Q: The target is a DUF4258 domain-containing protein from Eubacteriales, with this sequence: MNELTLEQIISLATNTANIVMSAHANKQCLKREINAEDILETLLKGSIIEQYPTDFPFPSCLMLGFTSKHKPMHVCCAIGDNKLWIITAYYPTEEKWESDYKTRKAVKNNDLFIL

The starting antibody Fv, its heavy chain (HC) and light chain (LC) each numbered sequentially, is: VH: QVQLQESGPGLVKPSQTLSLTCSFSGFSLDTDMVQLGWIRQPSGKGLEWLAYINWMGSKGYNPSLKSRLTISKDTSKNQVSLKITSVTAADTAVYFCARKEPGVTDYWGQGTLVTVSS VL: DIQMTQSTSSLSASVGDRVTITCRASQRVGNQLAWYQQKPGKAVKLLIYYASRLASGVPSRFSGSGSGTDYTLTISSLQQEDFATYFCQQLYSNPLTFGQGTKLEIK

Folding the sequences together gives this model.
Amino acid sequence: MNELTLEQIISLATNTANIVMSAHANKQCLKREINAEDILETLLKGSIIEQYPTDFPFPSCLMLGFTSKHKPMHVCCAIGDNKLWIITAYYPTEEKWESDYKTRKAVKNNDLFIL
Amino acid sequence: QVQLQESGPGLVKPSQTLSLTCSFSGFSLDTDMVQLGWIRQPSGKGLEWLAYINWMGSKGYNPSLKSRLTISKDTSKNQVSLKITSVTAADTAVYFCARKEPGVTDYWGQGTLVTVSS
Amino acid sequence: DIQMTQSTSSLSASVGDRVTITCRASQRVGNQLAWYQQKPGKAVKLLIYYASRLASGVPSRFSGSGSGTDYTLTISSLQQEDFATYFCQQLYSNPLTFGQGTKLEIK
């Protein structure tokens, strides 16, 4: 199946040479003041909260972890070409997430024009 | 507010290239973790996914149509475009722009009818 | 490719009825399943995502259930505005695929 496992993520993340930060992820982490140690902690000790098996070019997942200051953090990562790709990272907000930071709040439904 | 607006030629002759544009607002296809793409519905028939492009520029195509499809984005104009080459009457459909957040397709455009006249 | 089958193409019902629309996947899709409502002259509307989560602004009479390969959309007490065509979609594997649709008509 196209779903990622914690075993796969941890196996790659234990050698940081396997971890690739996308240019997008680098920009976002600098902007959001997210450091590499917190990302690595999330990859090694976090949990998978969502799977994105139809992402391109590789399937991806969303992980929940906590920084050294106990702040919740989300890391989106993908596995492909024997690398663990960091797609983005951010601090989730209660605007979009329930207080457990792993359950999405209901999607706002805007009416769409019909054919 | 998320808005999607399709535009297209209305009428295309067989063997030509069909070009569609989706203009969007209310989100960023550079910084928001979303995909934007195309779904079509031939008259009286079901929905068919065509292509998506994501925030990093990665592309996904329906394999049955891949050789004829090209999706692209211009984030400076907030637009996503689709081209379908070598059209036939089978390509006559309403074409929808649609946004996919991870795990859900949450917004659709109104659709634009394209007729391939033989 | 994952085929999504809505075995009933058309269903007749009356206001107040409990209506169940089914969708079967050719292989497991887990919670990567959504339901949509399409009305003539109106925009396509998301009803249910992650198989069972109600989209914001959708009336509580709509519910979704199922896992694995068999999924249902239920309308607990049909209203006049619910006469429409309903599609399921799997988001588990590319290519993304839809059911053929079930048209809900006034009896």

A: All the structures and binding effects discussed here come from computation rather than measurement.

Q: What happens with M to K at HC position 56, in CDR-H2, together with Y to T at HC position 107, in CDR-H3?

A: This mutant is predicted to weaken binding, so the starting design remains the incumbent. HC M56 only grazes target S22 and I87, and HC Y107 grazes target N110. The mutant cannot be placed reliably on the target, and such faint contacts do little to explain why.

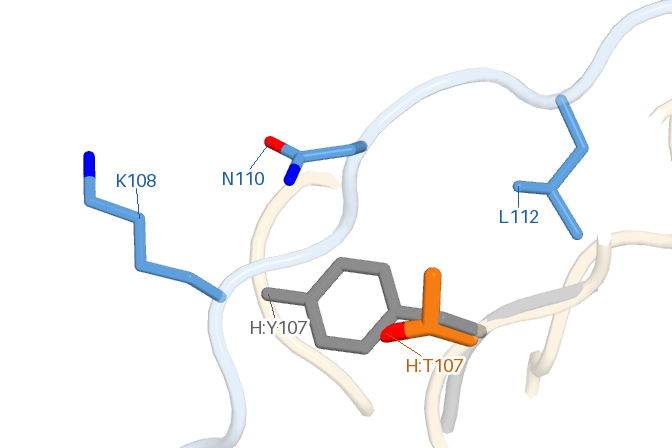
Y to T at HC position 107 is overlaid on the earlier pose, with the old side chain gray, the new one orange and target K108, N110 and L112 blue. Here and below, any dashes link polar atoms that lie close in one sampled model; the text follows the consensus of the predictions, so the two can differ.

Q: How about Q to R at HC position 35, in CDR-H1, and W to H at HC position 55, in CDR-H2?

A: The pair is predicted to strengthen binding, and this mutant becomes the incumbent. Where HC Q35 makes a hydrogen bond to target D55, arginine forms a salt bridge and also rests against target F56. HC H55 keeps tryptophan's contact with target H24 but gives up target I87, and the pose shifts. Pairing opposite charges plausibly helps, though neither substitution is isolated.

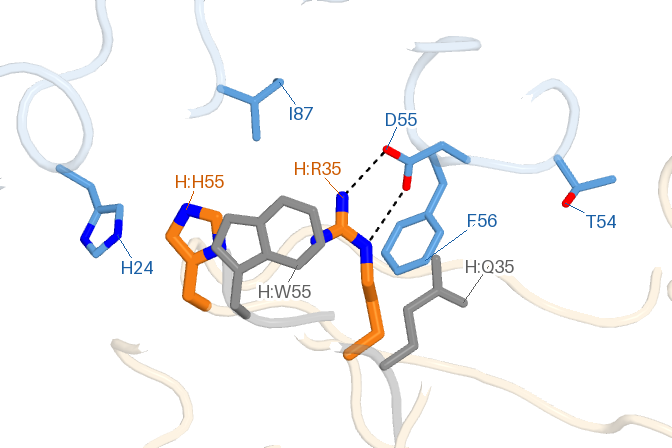
Q to R at HC position 35 and W to H at HC position 55 appear with target H24, D55, F56 and I87.

Q: And R to H at HC position 35, with Q to N at LC position 32, in CDR-L1?

A: Binding is predicted to weaken sharply, and neither is kept. In the incumbent, HC R35 pairs with target D55, while LC Q32 hydrogen-bonds to the backbone of target Q51 and lies against target P53. The mutant's pose is uncertain, but both replacements are shorter and histidine is mostly uncharged, so either polar link could fail.

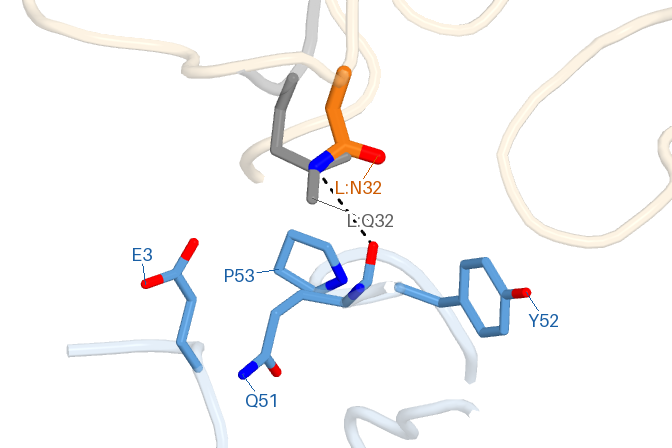
Q to N at LC position 32 is shown with target E3, Q51, Y52 and P53.

Q: What does L to H at LC position 96, in CDR-L3, do?

A: By itself it is predicted to weaken binding greatly, so leucine stays. LC L96 sits against target T54, and with histidine no dependable pose emerges. A rigid, polar ring probably fits poorly where an aliphatic side chain can meet threonine's methyl group.

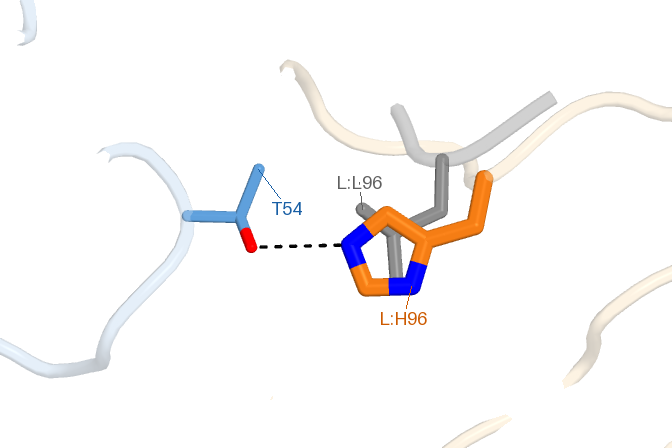
L to H at LC position 96 is drawn beside target T54.

Q: What about H to Q at HC position 55, plus A to T at LC position 55, in CDR-L2?

A: Predicted binding is essentially unchanged, and the incumbent stands. HC Q55 leans on target H24 as histidine does, which suggests that this contact needs no ring. LC A55 has no consistent target partner, and threonine there merely brushes target V107.

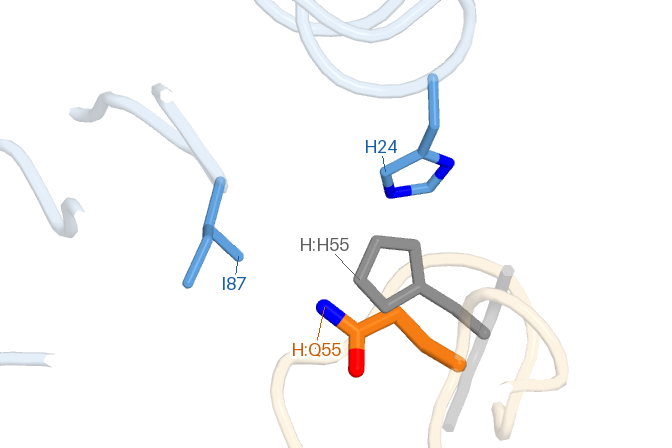
H to Q at HC position 55 appears with target H24 and I87.

Q: How does G to W at HC position 103, in CDR-H3, fare with Y to E at LC position 49, in the framework?

A: They are predicted to weaken binding severely and are dropped. HC G103 just reaches target Y52, and LC Y49 lies against target R104. The mutant has no trustworthy pose. Tryptophan may crowd a spot that suits glycine, or glutamate, despite complementing arginine's charge, may be a poor replacement for tyrosine's flat surface.

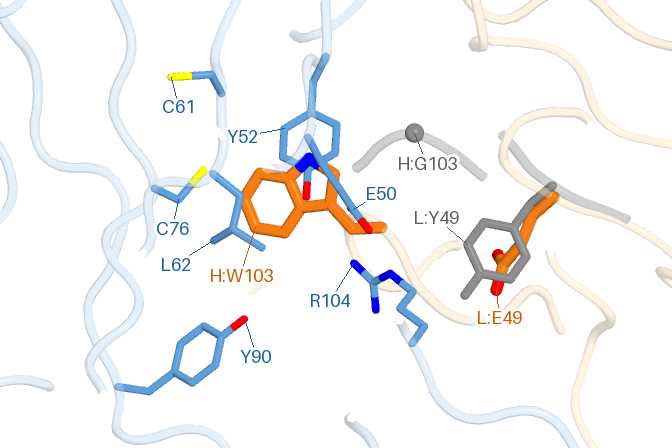
G to W at HC position 103 and Y to E at LC position 49 are overlaid on the earlier pose, near target E50, Y52, L62 and R104.

Q: Suppose H to Y at HC position 55 is combined with Q to N at LC position 32?

A: That combination is predicted to weaken binding, leaving the incumbent in place. HC Y55 retains the contact with target H24 and adds target I87. LC N32 still meets target P53 but loses the hydrogen bond to the backbone of target Q51, probably because asparagine is one methylene shorter.

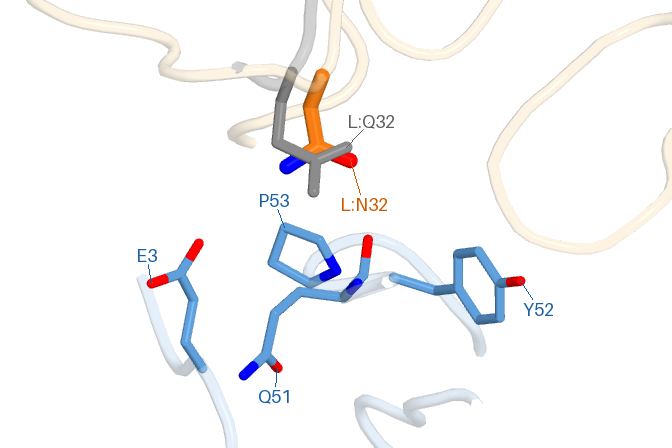
Q to N at LC position 32 is drawn among target E3, Q51, Y52 and P53.

Q: And H to Y at HC position 55 alone?

A: It is predicted to leave binding about the same, so histidine is retained. Tyrosine again touches target H24 and I87, and a shift in pose trades contacts elsewhere. For example, HC E101 switches its salt bridge from target R104 to target K96, and HC R35 leaves target F56. Since tyrosine alone is neutral, the previous mutant's decline points to LC N32 and its missing hydrogen bond.

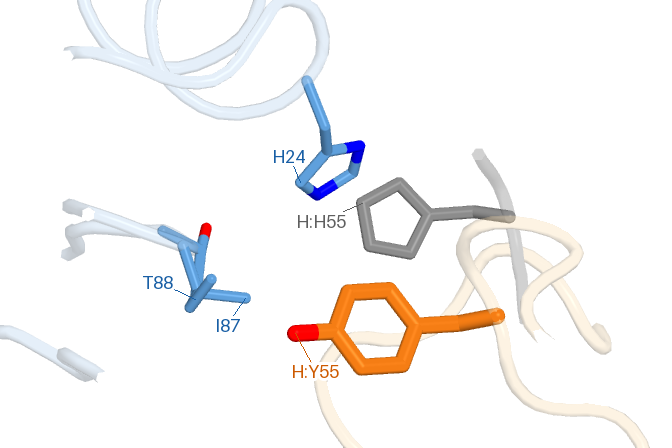
H to Y at HC position 55 is shown with target H24, I87 and T88.

Q: In CDR-L3, what comes of Y to K at LC position 92 and S to G at LC position 93?

A: A large weakening of binding is predicted, and both are discarded. LC Y92 rests on target E3, while LC S93 skims target N2 and T54. Lysine might seem a natural partner for glutamate, but the mutant finds no clear pose. Losing the aromatic surface or loosening the loop with glycine could be responsible.

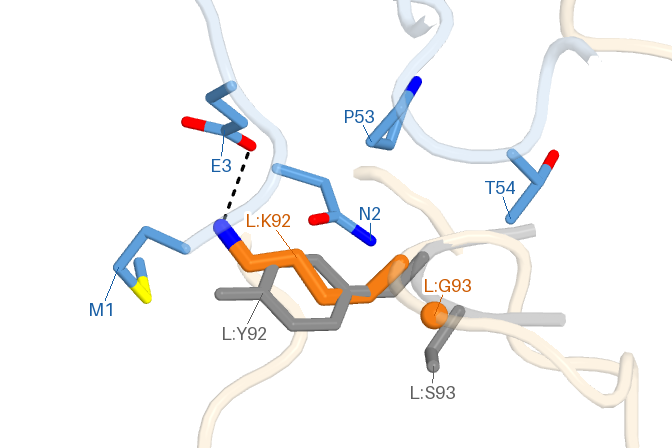
Y to K at LC position 92 and S to G at LC position 93 appear with target N2, E3, P53 and T54.

Q: What about R back to Q at HC position 35, with S to D at LC position 56, in CDR-L2?

A: This mutant is predicted to weaken binding and is set aside. Its placement is uncertain, but neutral glutamine cannot reproduce the salt bridge from HC R35 to target D55. LC S56 lightly touches target A106 and V107, nonpolar neighbors that may also disfavor aspartate.

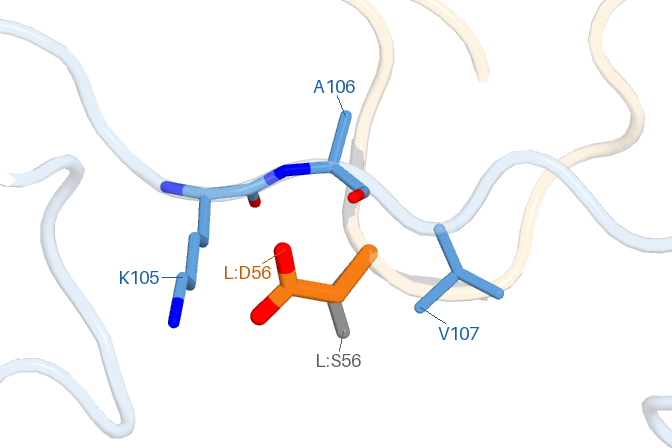
S to D at LC position 56 is overlaid on the earlier pose, beside target K105, A106 and V107.

Q: And N to V at HC position 54, in CDR-H2, with K to M at HC position 100, in CDR-H3?

A: Together they are predicted to weaken binding greatly, so the incumbent holds. HC N54 lies against target F56, and HC K100 has only marginal contact with target T54. The mutant yields no reliable pose. Both substitutions remove polar groups that might support the loops, but the contacts do not explain so large an effect.

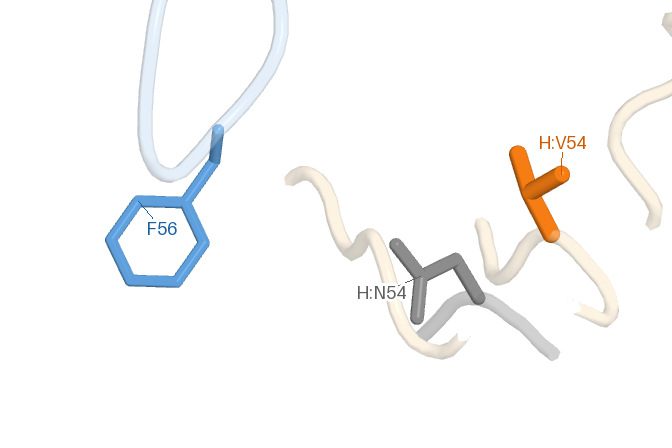
N to V at HC position 54 is drawn next to target F56.

Q: What follows from M to E at HC position 56?

A: The substitution is predicted to strengthen binding and is carried forward. Methionine only brushes target S22 and H24, whereas glutamate hydrogen-bonds to target S22 as the pose shifts. A carboxylate is a good hydrogen-bond acceptor, which likely accounts for the gain. The lysine tried here earlier cannot play that role.

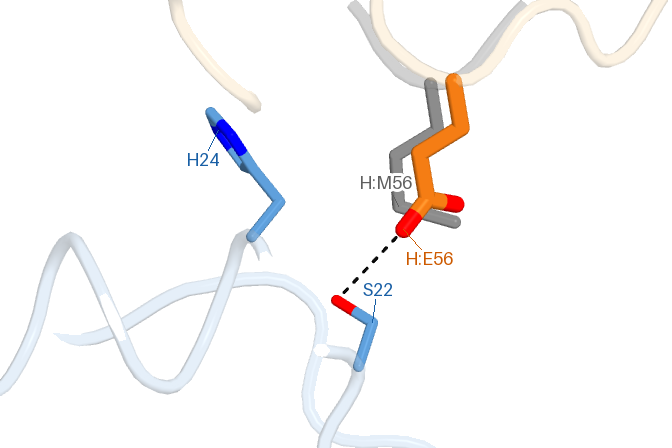
M to E at HC position 56 appears with target S22 and H24.

Q: How about S to Q at HC position 58, in CDR-H2, and P to A at HC position 102, in CDR-H3?

A: They are predicted to strengthen binding greatly, giving a new incumbent. HC Q58 keeps serine's contact with target F56 and extends to target P57. HC A102 sits against target Y52 as proline does, and HC K100 gains a hydrogen bond to target T54. Glutamine's reach or a less constrained CDR-H3 could contribute, but their shares cannot be separated.

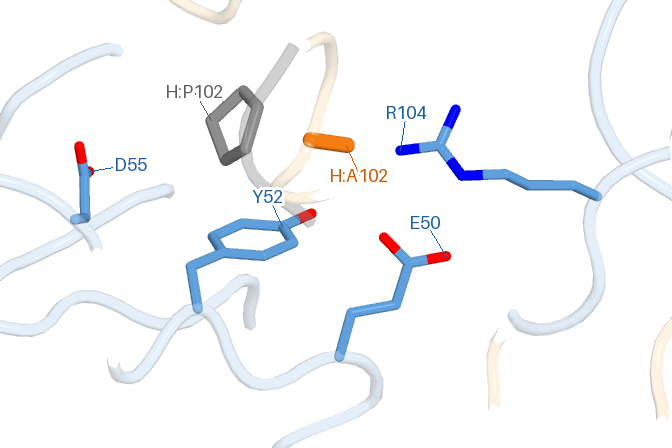
P to A at HC position 102 is shown with target E50, Y52, D55 and R104.

Q: What happens with R to I at HC position 35 and N to V at LC position 94, in CDR-L3?

A: Binding is predicted to weaken sharply, and neither is adopted. HC I35 still touches target F56 but cannot form the salt bridge to target D55. LC V94 stays against target T54 but lacks asparagine's hydrogen bond to its backbone. Elsewhere, HC D32 loses target T88 and HC M33 loses target Y52. Nonpolar contact apparently cannot replace these polar links.

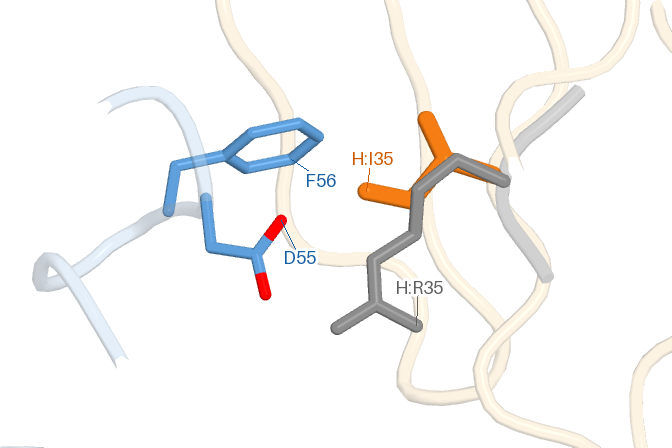
R to I at HC position 35 is drawn with target D55 and F56.

Q: And Q to I at LC position 32, with N to S at LC position 94?

A: These are predicted to weaken binding, so the incumbent stays. LC I32 keeps target P53 and LC S94 scarcely reaches target T54, while the original amides' hydrogen bonds to the backbone of target Q51 and T54 disappear. HC K100 also loses its hydrogen bond. New links, including a salt bridge from LC R53 to target E50, seem insufficient to compensate.

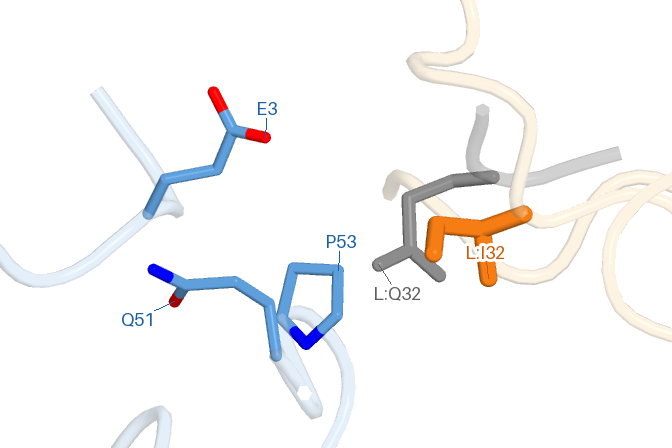
Q to I at LC position 32 appears beside target E3, Q51 and P53.

Q: What about D to G at HC position 32, in CDR-H1, and L to I at LC position 54, in CDR-L2?

A: No appreciable change in binding is predicted, and the incumbent is kept. HC D32 touches and hydrogen-bonds to target H24 and T88, whereas glycine only grazes target H24 and I87. Either residue at LC position 54 just skims target A106. Perhaps aspartate's hydrogen bonds only repay the cost of taking its charge out of water.

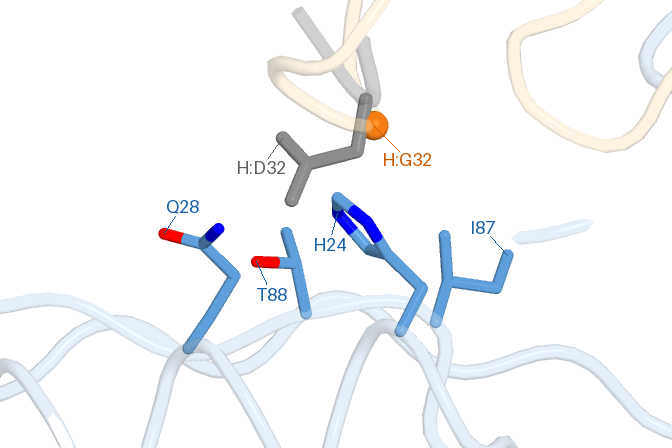
D to G at HC position 32 is shown with target H24, Q28, I87 and T88.

Q: How does D to E at HC position 32 fare with G to A at HC position 60, in CDR-H2?

A: The mutant is predicted to strengthen binding and becomes the incumbent. HC E32 gives up the hydrogen bond to target H24, keeps the one to target T88 and reaches target R32 for a salt bridge. HC A60 settles against target F56, which glycine hardly meets. HC E101 gains a salt bridge to target K96 and HC Y107 meets target K108 and N109, although HC K100 loses its hydrogen bond. The longer acid and the added methyl may both help.

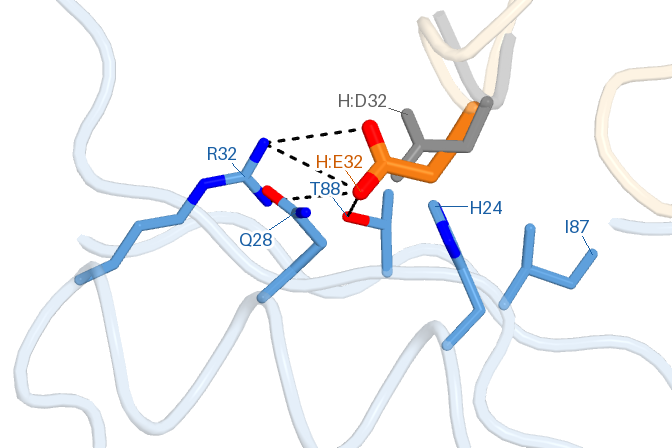
D to E at HC position 32 is drawn among target H24, Q28, R32, I87 and T88.

Q: Which design is best overall?

A: This last incumbent is predicted to bind far more strongly than the start. It carries HC E32, R35, H55, E56, Q58, A60 and A102, with the LC unchanged: VH: QVQLQESGPGLVKPSQTLSLTCSFSGFSLDTEMVRLGWIRQPSGKGLEWLAYINHEGQKAYNPSLKSRLTISKDTSKNQVSLKITSVTAADTAVYFCARKEAGVTDYWGQGTLVTVSS VL: DIQMTQSTSSLSASVGDRVTITCRASQRVGNQLAWYQQKPGKAVKLLIYYASRLASGVPSRFSGSGSGTDYTLTISSLQQEDFATYFCQQLYSNPLTFGQGTKLEIK

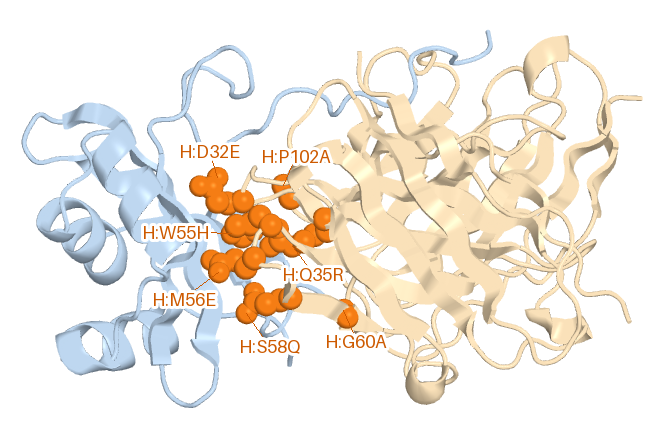
The whole final complex shows the target in pale blue and the binder in pale orange, with side chains that differ from the start as orange spheres.

Q: What does this target want from a binder?

A: The predictions favor polar side chains long enough to reach specific partners: arginine at HC position 35 for target D55, glutamate at HC position 56 for target S22, and glutamate at HC position 32 for target R32. They also favor HC Q58 and A60 around target F56 and P57, and HC A102 against target Y52. Of these substitutions, only HC E56 is assessed alone.

On the LC, they favor keeping the amides of Q32 and N94 for the backbone of target Q51 and T54, and aliphatic LC L96 against target T54. Paired substitutions give less certain support for keeping LC Y49, LC Y92, HC N54, HC K100 and HC G103. HC position 55 is more tolerant, accepting histidine, glutamine or tyrosine. The predictions argue against removing the charge at HC position 35, replacing the LC amides with shorter or nonpolar side chains, and putting histidine at LC position 96.